Designing an antibody Fv against the flagellar protein FliT

The surface we are covering is a largely helical face of FliT, a flagellar protein from Pseudoalteromonas. It offers a stretch of aromatic and aliphatic side chains, with charged and polar groups alongside, and our binder is an antibody Fv. Every structure and every effect on binding here is computed, and none is measured.

The target sequence is: MSAELAHIEATLNKLDAACQAGELEEAQCLFIQIDKQLRTTLTADVLADSEQAQQSALVIFNHIQSIMSQLQQEKSAVAKELSQVIGNKKKIKAYKNI

The starting design is: VH: QVQLQESGPGLVKPSETLSLTCTVSGFLDEDDNVHWVRQAPGKGLEWLGVIEYSGSAEYNTPFTSRLTISVDTSKNQFSLKLSSVTAADTAVYYCARQMLLAFDHWGQGTLVTVSS VL: EIVLTQSPDFQSVTPKEKVTITCRASQSVFNVLHWYQQKPDQSPKLLIKHANILESGIPSRFSGSGSGTDFTLTINSLEAEDAATYYCQQYLGSPGTFGQGTKLEIK

In silico complex, binder last:
Amino acid sequence: MSAELAHIEATLNKLDAACQAGELEEAQCLFIQIDKQLRTTLTADVLADSEQAQQSALVIFNHIQSIMSQLQQEKSAVAKELSQVIGNKKKIKAYKNI
Amino acid sequence: QVQLQESGPGLVKPSETLSLTCTVSGFLDEDDNVHWVRQAPGKGLEWLGVIEYSGSAEYNTPFTSRLTISVDTSKNQFSLKLSSVTAADTAVYYCARQMLLAFDHWGQGTLVTVSS
Amino acid sequence: EIVLTQSPDFQSVTPKEKVTITCRASQSVFNVLHWYQQKPDQSPKLLIKHANILESGIPSRFSGSGSGTDFTLTINSLEAEDAATYYCQQYLGSPGTFGQGTKLEIK
Repeated sequence: MSAELAHIEATLNKLDAACQAGELEEAQCLFIQIDKQLRTTLTADVLADSEQAQQSALVIFNHIQSIMSQLQQEKSAVAKELSQVIGNKKKIKAYKNI
Repeated sequence: QVQLQESGPGLVKPSETLSLTCTVSGFLDEDDNVHWVRQAPGKGLEWLGVIEYSGSAEYNTPFTSRLTISVDTSKNQFSLKLSSVTAADTAVYYCARQMLLAFDHWGQGTLVTVSS
Repeated sequence: EIVLTQSPDFQSVTPKEKVTITCRASQSVFNVLHWYQQKPDQSPKLLIKHANILESGIPSRFSGSGSGTDFTLTINSLEAEDAATYYCQQYLGSPGTFGQGTKLEIK
């Protein structure tokens, strides 16, 4: 459990760095990875049974919200593309193959 | 862009199996999750379950004995089967895509009426 | 199961007024609380994700706030097209749940 939570936090740090550096392809892959990690690790049952998991979840979800808020406020072409392309994974795969 | 479209028969007899298909376009990936949600006439939204592109599914507790959700990746199709239906299963059925735990894309919905 | 309770169930409002809808969760959902708009005979549409992040293409008169168990959707200066039913939703894991809905009508 704590190893899984630490892994999510590390992935979020990578996502944050990729977003700030304008690394569109990397950021998109990390969004997908985090979505999967959240679904499998931070379930309501896990959070109900562990105060440590609750504290880690608070940090994780605040970090996610912060990243999305920053992307929403930025007007750069990269931030706009990240906001739009997260919903289109087929376009993301095309970028990976370049 | 991402588009989802539900299809299936509009009328199902009591005790039979309701079968629906959700066809997805605009993306197809082993990381895609599709949720099924229904809405009885004049009522609120009810979550039925979720499926990963891998075929791993989870169901809302009341439906675990009657509900099967599956995926056919060669056709970009997700399927729902609800057995032993009654009038209480009359609803509009939606499929929706998950991103960061929110449902950001929804199909148009398909009405299924359960009637003798 | 996390129960989401919305208030009010129904509200009749005048254009240009400020509207506030609340959602209370039976246990903490952190900021993982989402809002949807559903107009008659249409599918739900995501408005706000993670408590306060406005979805692309949604007018700025919509805003969200809250964390933990208490959340608010605000419409600043209601327009006629905002007549709809609004739902809050969470999915931290199975099962996902929705609030019972808040119907807004225009006077």

Binder residues carry H: for the heavy chain or L: for the light chain, and unprefixed residues belong to FliT. Numbering runs sequentially along each chain. At the start, the heavy chain sits around Asp35, Arg39 and Lys89, while the light chain lies across Phe61, Gln65 and Met68. Each variant is built from, and compared with, the best design so far, which we call the incumbent.

1. We begin with H:p.Leu101His, in CDR-H3, and the modelled interaction gets far weaker. The leucine rests against Leu38 and Phe61, both hydrophobic. The variant cannot be placed reliably, so its contacts are unknown, but a polar imidazole is plausibly a poor match for this greasy patch. The starting design remains the incumbent.

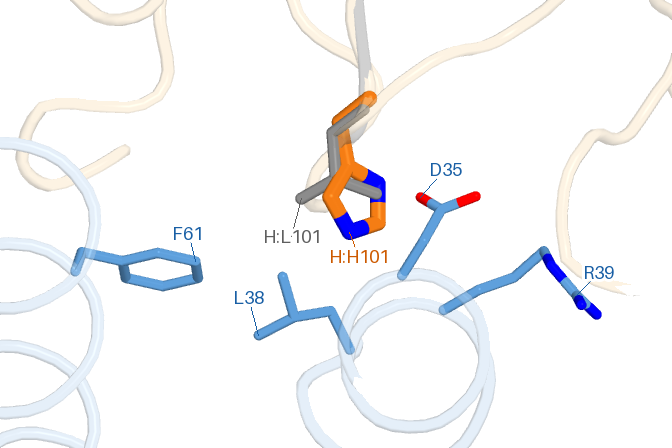
H:p.Leu101His is overlaid on the earlier pose near Asp35, Leu38, Arg39 and Phe61, with the old side chain gray, the new one orange and target residues blue. The close-ups each come from a single predicted structure, whose polar contacts are dashed; the description keeps to bonds found in a majority of the models.

2. With H:p.Asp29His, in CDR-H1, computed binding goes up. The aspartate lies against Lys89, whereas the histidine meets Ile32, and a ring may suit that nonpolar neighbour better than a carboxylate would. Elsewhere, H:Arg97 reaches Asn88, H:Asp32 loses its salt bridge to Lys89 and H:Met99 eases away from Ile86, so the cause need not be local. This variant becomes the incumbent.

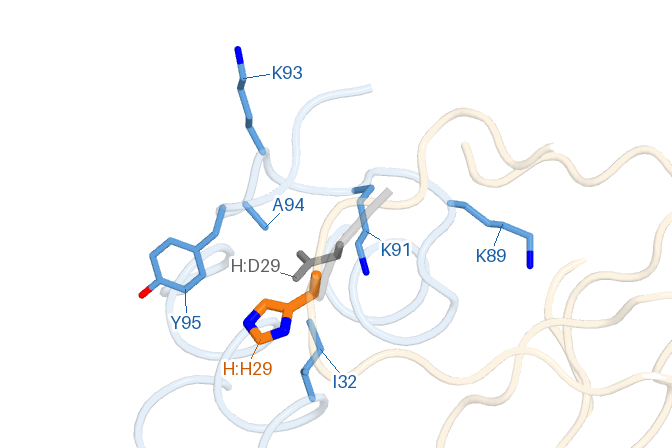
H:p.Asp29His is shown with Ile32, Lys89 and nearby target residues.

3. Together, H:p.Glu52Tyr in CDR-H2 and H:p.Leu100Tyr in CDR-H3 are predicted to diminish binding sharply. In the incumbent, H:Glu52 forms a salt bridge with Arg39, while H:Leu100 nestles against Phe31, Asp35 and Met68 and hydrogen-bonds to Asp35 through its backbone. No dependable structure emerges for the variant. A lost charge pair or crowding by a larger ring could be responsible, and we cannot separate them. Neither swap is kept.

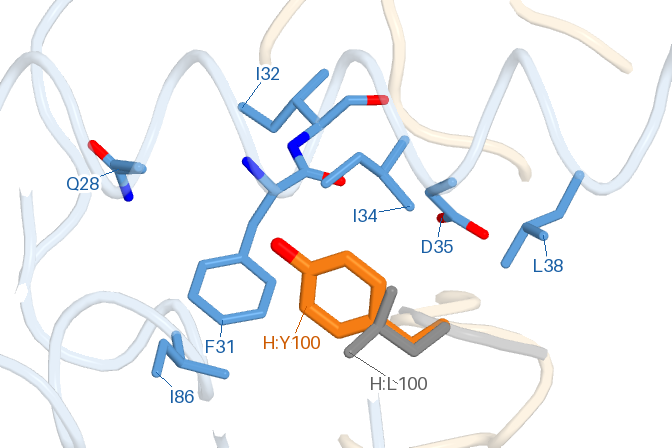
H:p.Leu100Tyr is overlaid on the earlier pose, with Phe31, Asp35, Leu38 and Ile86 among its neighbours.

4. The CDR-H2 swap H:p.Glu58Asp leaves computed binding about level. Neither acid makes a lasting contact with FliT, yet the pose shifts. H:Leu101 gains Leu38, L:Leu92 trades its contact with Leu47 for a backbone hydrogen bond to Ala44, and H:Arg97 leaves Asn88. These changes may offset one another, and the incumbent stays.

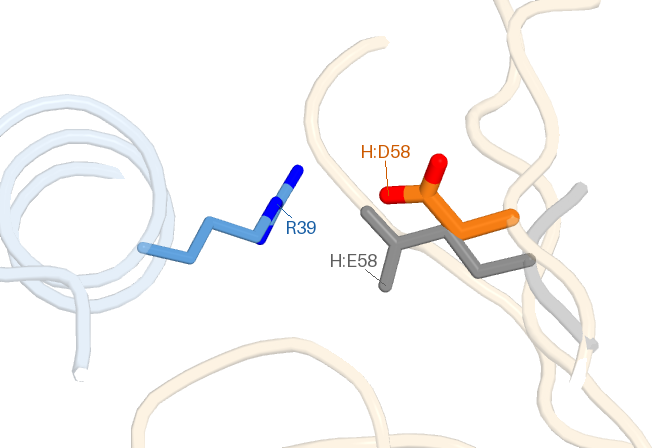
H:p.Glu58Asp is shown with Arg39 of the target.

5. Also in CDR-H2, H:p.Val50Trp comes out roughly even in the prediction. The large indole reaches Arg39, where the valine has no steady partner. As the pose adjusts, H:Asn33 hydrogen-bonds to Asp35, H:Glu52 pairs with Lys36 and H:Met99 meets Phe31, while H:Arg97 loses Asn88. New contacts evidently need not add up to a predicted gain, and we keep the valine.

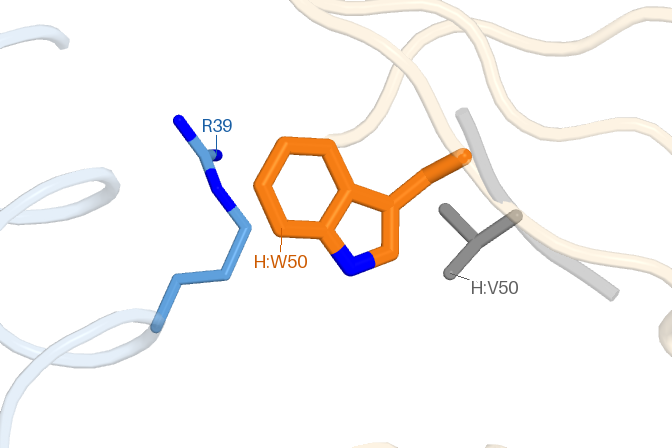
H:p.Val50Trp appears beside Arg39.

6. Combine H:p.Met99Phe in CDR-H3 with L:p.Ser56Asp in CDR-L2, and the modelled interaction gets stronger. The methionine only grazes Ile32, Asp35 and Ile86, but the phenylalanine settles against Phe31, Asp35, Ile86 and Lys89. L:Ser56 brushes Lys89, its replacement has no stable contact, and H:Asp31 stops leaning on Lys36. A broad, rigid ring filling loose space is an attractive explanation, although neither swap is tested alone. Both pass into the new incumbent.

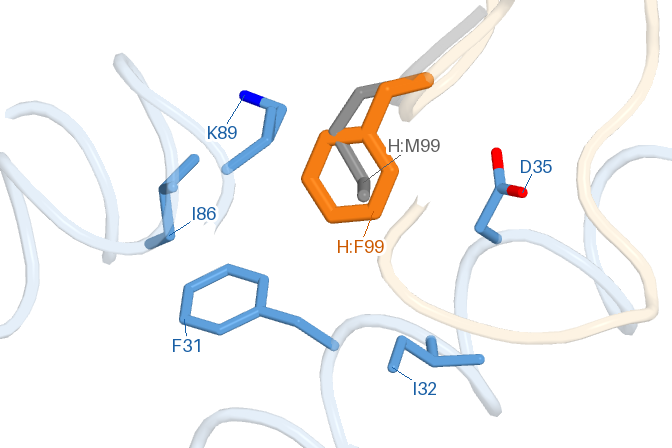
H:p.Met99Phe is shown among Phe31, Ile32, Asp35, Ile86 and Lys89.

7. In CDR-L3, L:p.Gly93Leu makes little difference to predicted binding. Glycine just skims Ala44, and leucine adds a side chain that lies against Thr43 and Ala44. However, the contacts of H:Gln98 with Arg39 and H:Phe99 with Asp35 drop away, perhaps cancelling any benefit. The swap is set aside.

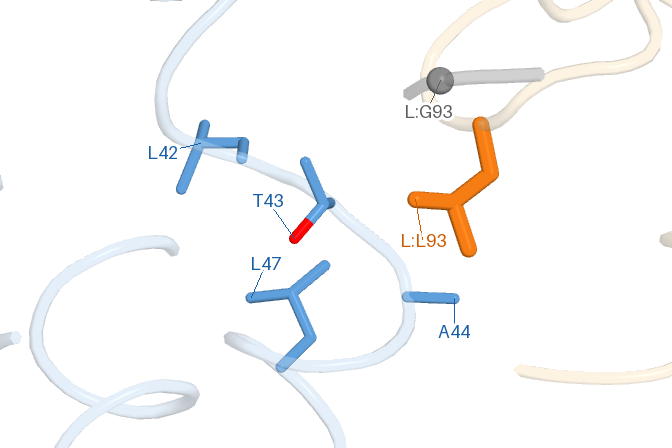
L:p.Gly93Leu is drawn with Leu42, Thr43, Ala44 and Leu47.

8. Computed binding holds steady with L:p.Leu54Ile, in CDR-L2. Both residues hydrogen-bond to Gln72 through the binder's backbone, which probably explains why the branching of the side chain matters so little. The incumbent is unchanged.

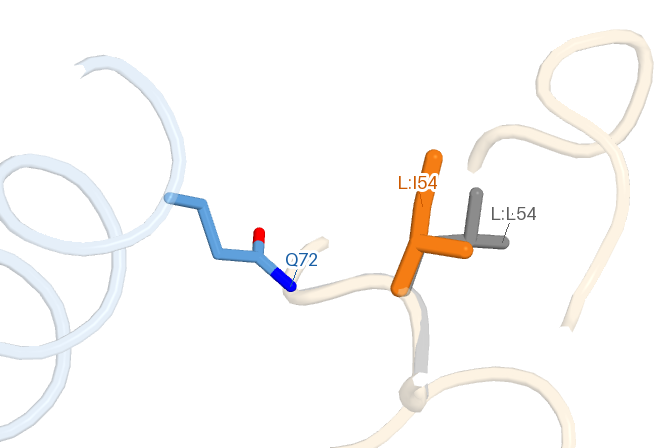
L:p.Leu54Ile is shown next to Gln72.

9. H:p.His29Asp restores the original CDR-H1 residue, and the prediction is close to a tie. The histidine's contact with Ile32 fades to a light touch with aspartate. After variant 2 we might expect a penalty. The swaps adopted since then may have made this position less important, but the contacts do not settle the matter. Histidine stays.

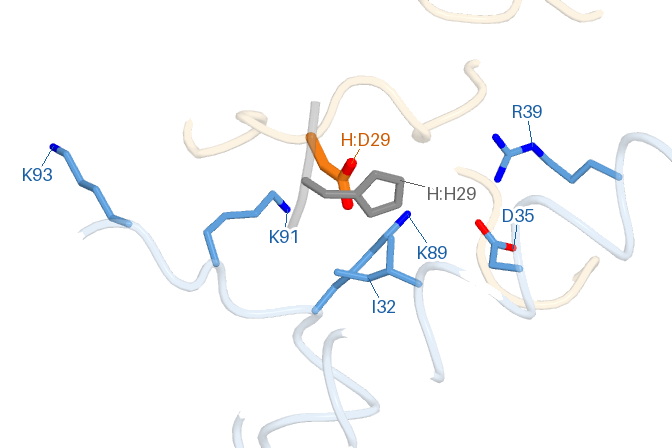
H:p.His29Asp is shown with neighbours including Ile32, Asp35, Arg39 and Lys89.

10. The pairing of H:p.Asp31Ser in CDR-H1 with L:p.Gly93Tyr in CDR-L3 comes out behind in the prediction. Serine preserves the backbone hydrogen bond to Arg39 but gives up the aspartate's salt bridge with Lys36. Tyrosine rests on Ala44 and Leu47, where glycine hardly reaches Ala44. Since leucine is tolerated in place of L:Gly93, the lost charge is a reasonable suspect, though the bulkier tyrosine could have its own cost. We carry neither forward.

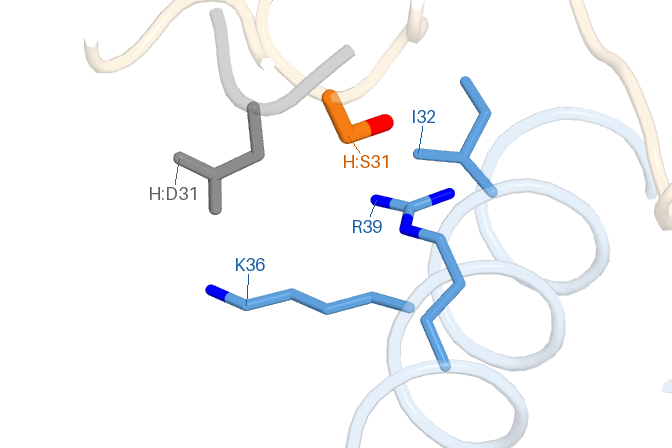
H:p.Asp31Ser appears with Ile32, Lys36 and Arg39.

11. With H:p.Leu28Ile in CDR-H1 and L:p.Val32Glu in CDR-L1, computed binding goes down steeply. H:Leu28 has only a glancing contact with Lys91, whereas L:Val32 sits against Phe61. The variant's pose is too uncertain to read. Placing a carboxylate against a hydrophobic ring, away from water, is a likely problem, but the heavy-chain swap could also disturb its loop. Both are dropped.

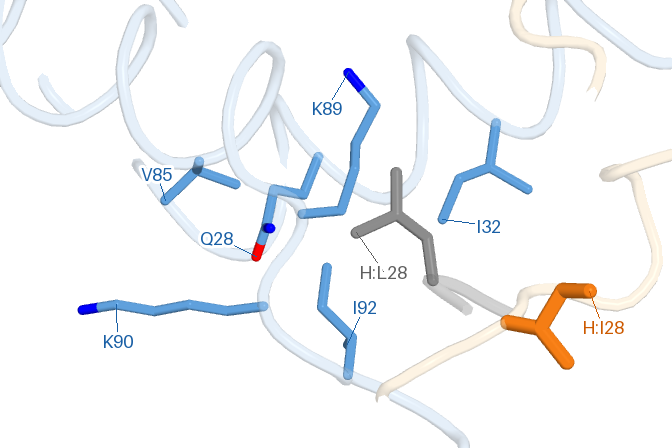
H:p.Leu28Ile is overlaid on the earlier pose near residues including Ile32, Val85, Lys89 and Ile92.

12. Back in CDR-H3, H:p.Gln98Leu is predicted to boost binding. Both side chains lie against Arg39, and leucine may better complement the hydrocarbon stretch beneath arginine's charged tip. Contacts also appear farther away, between H:Gln1 and Lys89, H:Val2 and Asn88, and H:Asp31 and Lys36. This swap is made alone, so it earns the credit even if part of its effect is indirect. It joins the incumbent.

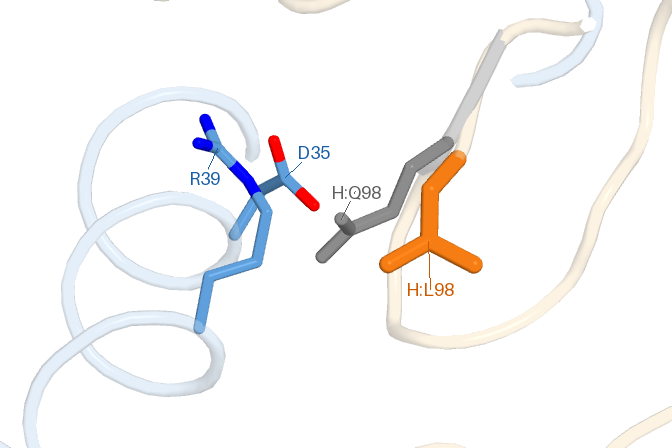
H:p.Gln98Leu is shown beside Asp35 and Arg39.

13. The modelled interaction is essentially unchanged by L:p.Leu54Ser, in CDR-L2. The backbone hydrogen bond to Gln72 survives, and L:Ile2 picks up a contact with Ala44. A small polar residue thus fares much like leucine or isoleucine, supporting the idea that the main chain does the work here. We retain the leucine.

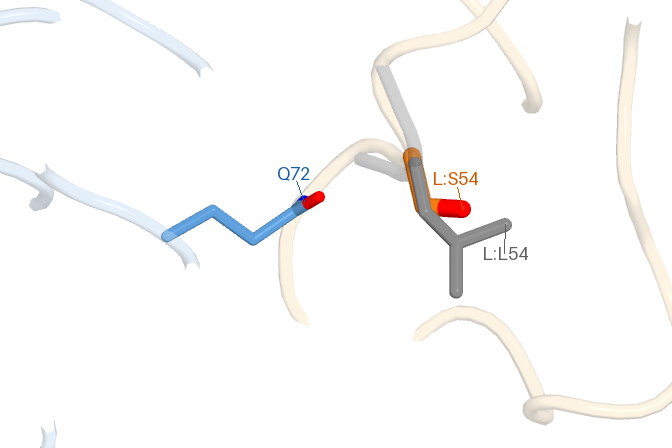
L:p.Leu54Ser is drawn with Gln72.

14. L:p.Val32Leu, in CDR-L1, finishes about level with the incumbent in the prediction. The larger hydrophobic side chain still meets Phe61. L:Leu92 gains Leu47, while H:Leu101 loses Phe61 and the heavy chain's N-terminus loses its packing against Asn88 and Lys89. The extra bulk seems tolerable without being useful, so valine remains.

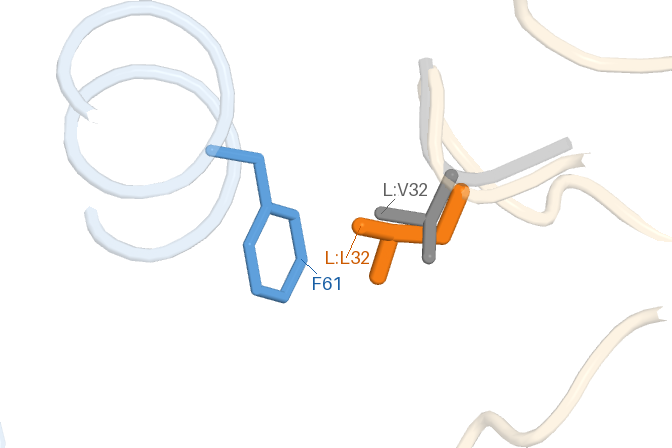
L:p.Val32Leu is shown against Phe61.

15. H:p.His29Asp, now in the presence of H:Leu98, again leaves computed binding about the same. This time the aspartate exchanges the histidine's Ile32 contact for a salt bridge with Lys96. Meanwhile, H:Asp31 stops resting on Lys36, H:Leu101 leaves Arg39, and L:Asn31 loses a hydrogen bond to Asn62. The new charge pair may merely balance these losses, and the incumbent stands.

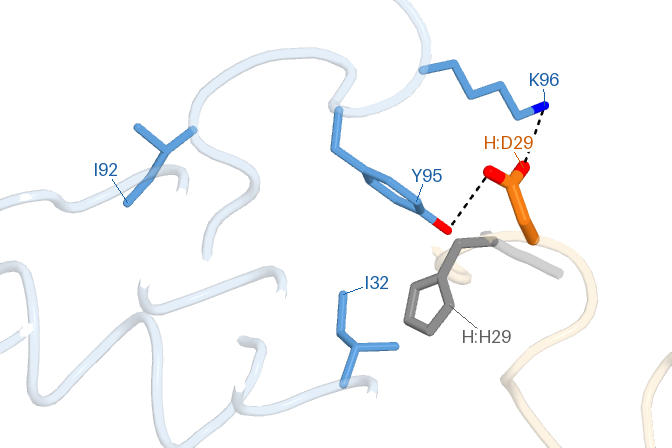
H:p.His29Asp appears with Ile32, Ile92, Tyr95 and Lys96.

The best design overall is variant 12, which comes out far ahead of the start in the prediction and has a confidently modelled interface. It carries H:p.Asp29His, H:p.Gln98Leu, H:p.Met99Phe and L:p.Ser56Asp.

Its sequence is: VH: QVQLQESGPGLVKPSETLSLTCTVSGFLHEDDNVHWVRQAPGKGLEWLGVIEYSGSAEYNTPFTSRLTISVDTSKNQFSLKLSSVTAADTAVYYCARLFLLAFDHWGQGTLVTVSS VL: EIVLTQSPDFQSVTPKEKVTITCRASQSVFNVLHWYQQKPDQSPKLLIKHANILEDGIPSRFSGSGSGTDFTLTINSLEAEDAATYYCQQYLGSPGTFGQGTKLEIK

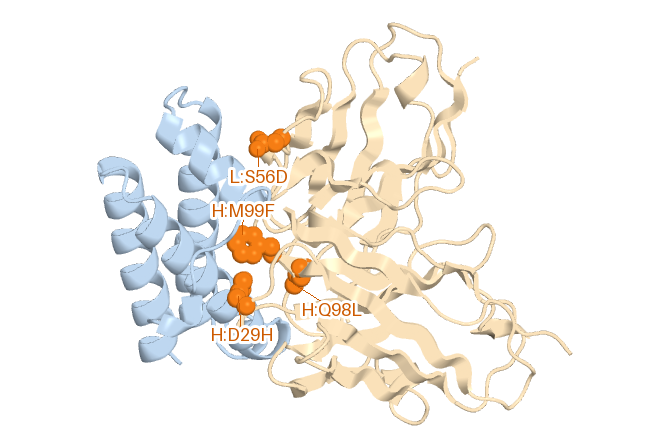
The final complex is shown with FliT pale blue, the binder pale orange and the side chains that differ from the start as orange spheres.

So what does FliT want from a binder? The predictions favor a hydrophobic run in CDR-H3, with H:Leu98 along Arg39, H:Phe99 against Phe31 and Ile86, H:Leu100 on Phe31 with its backbone bonded to Asp35, and H:Leu101 against Leu38 and Phe61. The light chain extends this nonpolar cover through L:Phe30, L:Val32 and L:Leu92 around Phe61, and L:Ile53 on Met68, while L:Asn31 and L:Asn52 hydrogen-bond to Gln65. Of those light-chain positions only L:Val32 is varied, so the roles of the others rest on the modelled structure.

Beside this core, the predictions favor keeping the acids H:Asp31 and H:Glu52 opposite Lys36 and Arg39, and avoiding tyrosine at H:Leu100 or a negative charge at L:Val32, though all of that evidence comes from paired swaps. The most direct warning is against histidine in place of H:Leu101, which suggests keeping that site nonpolar. There is more freedom at L:Leu54, and at H:His29 in the later designs, while extra bulk at H:Val50 or L:Gly93 brings new contacts without a predicted gain.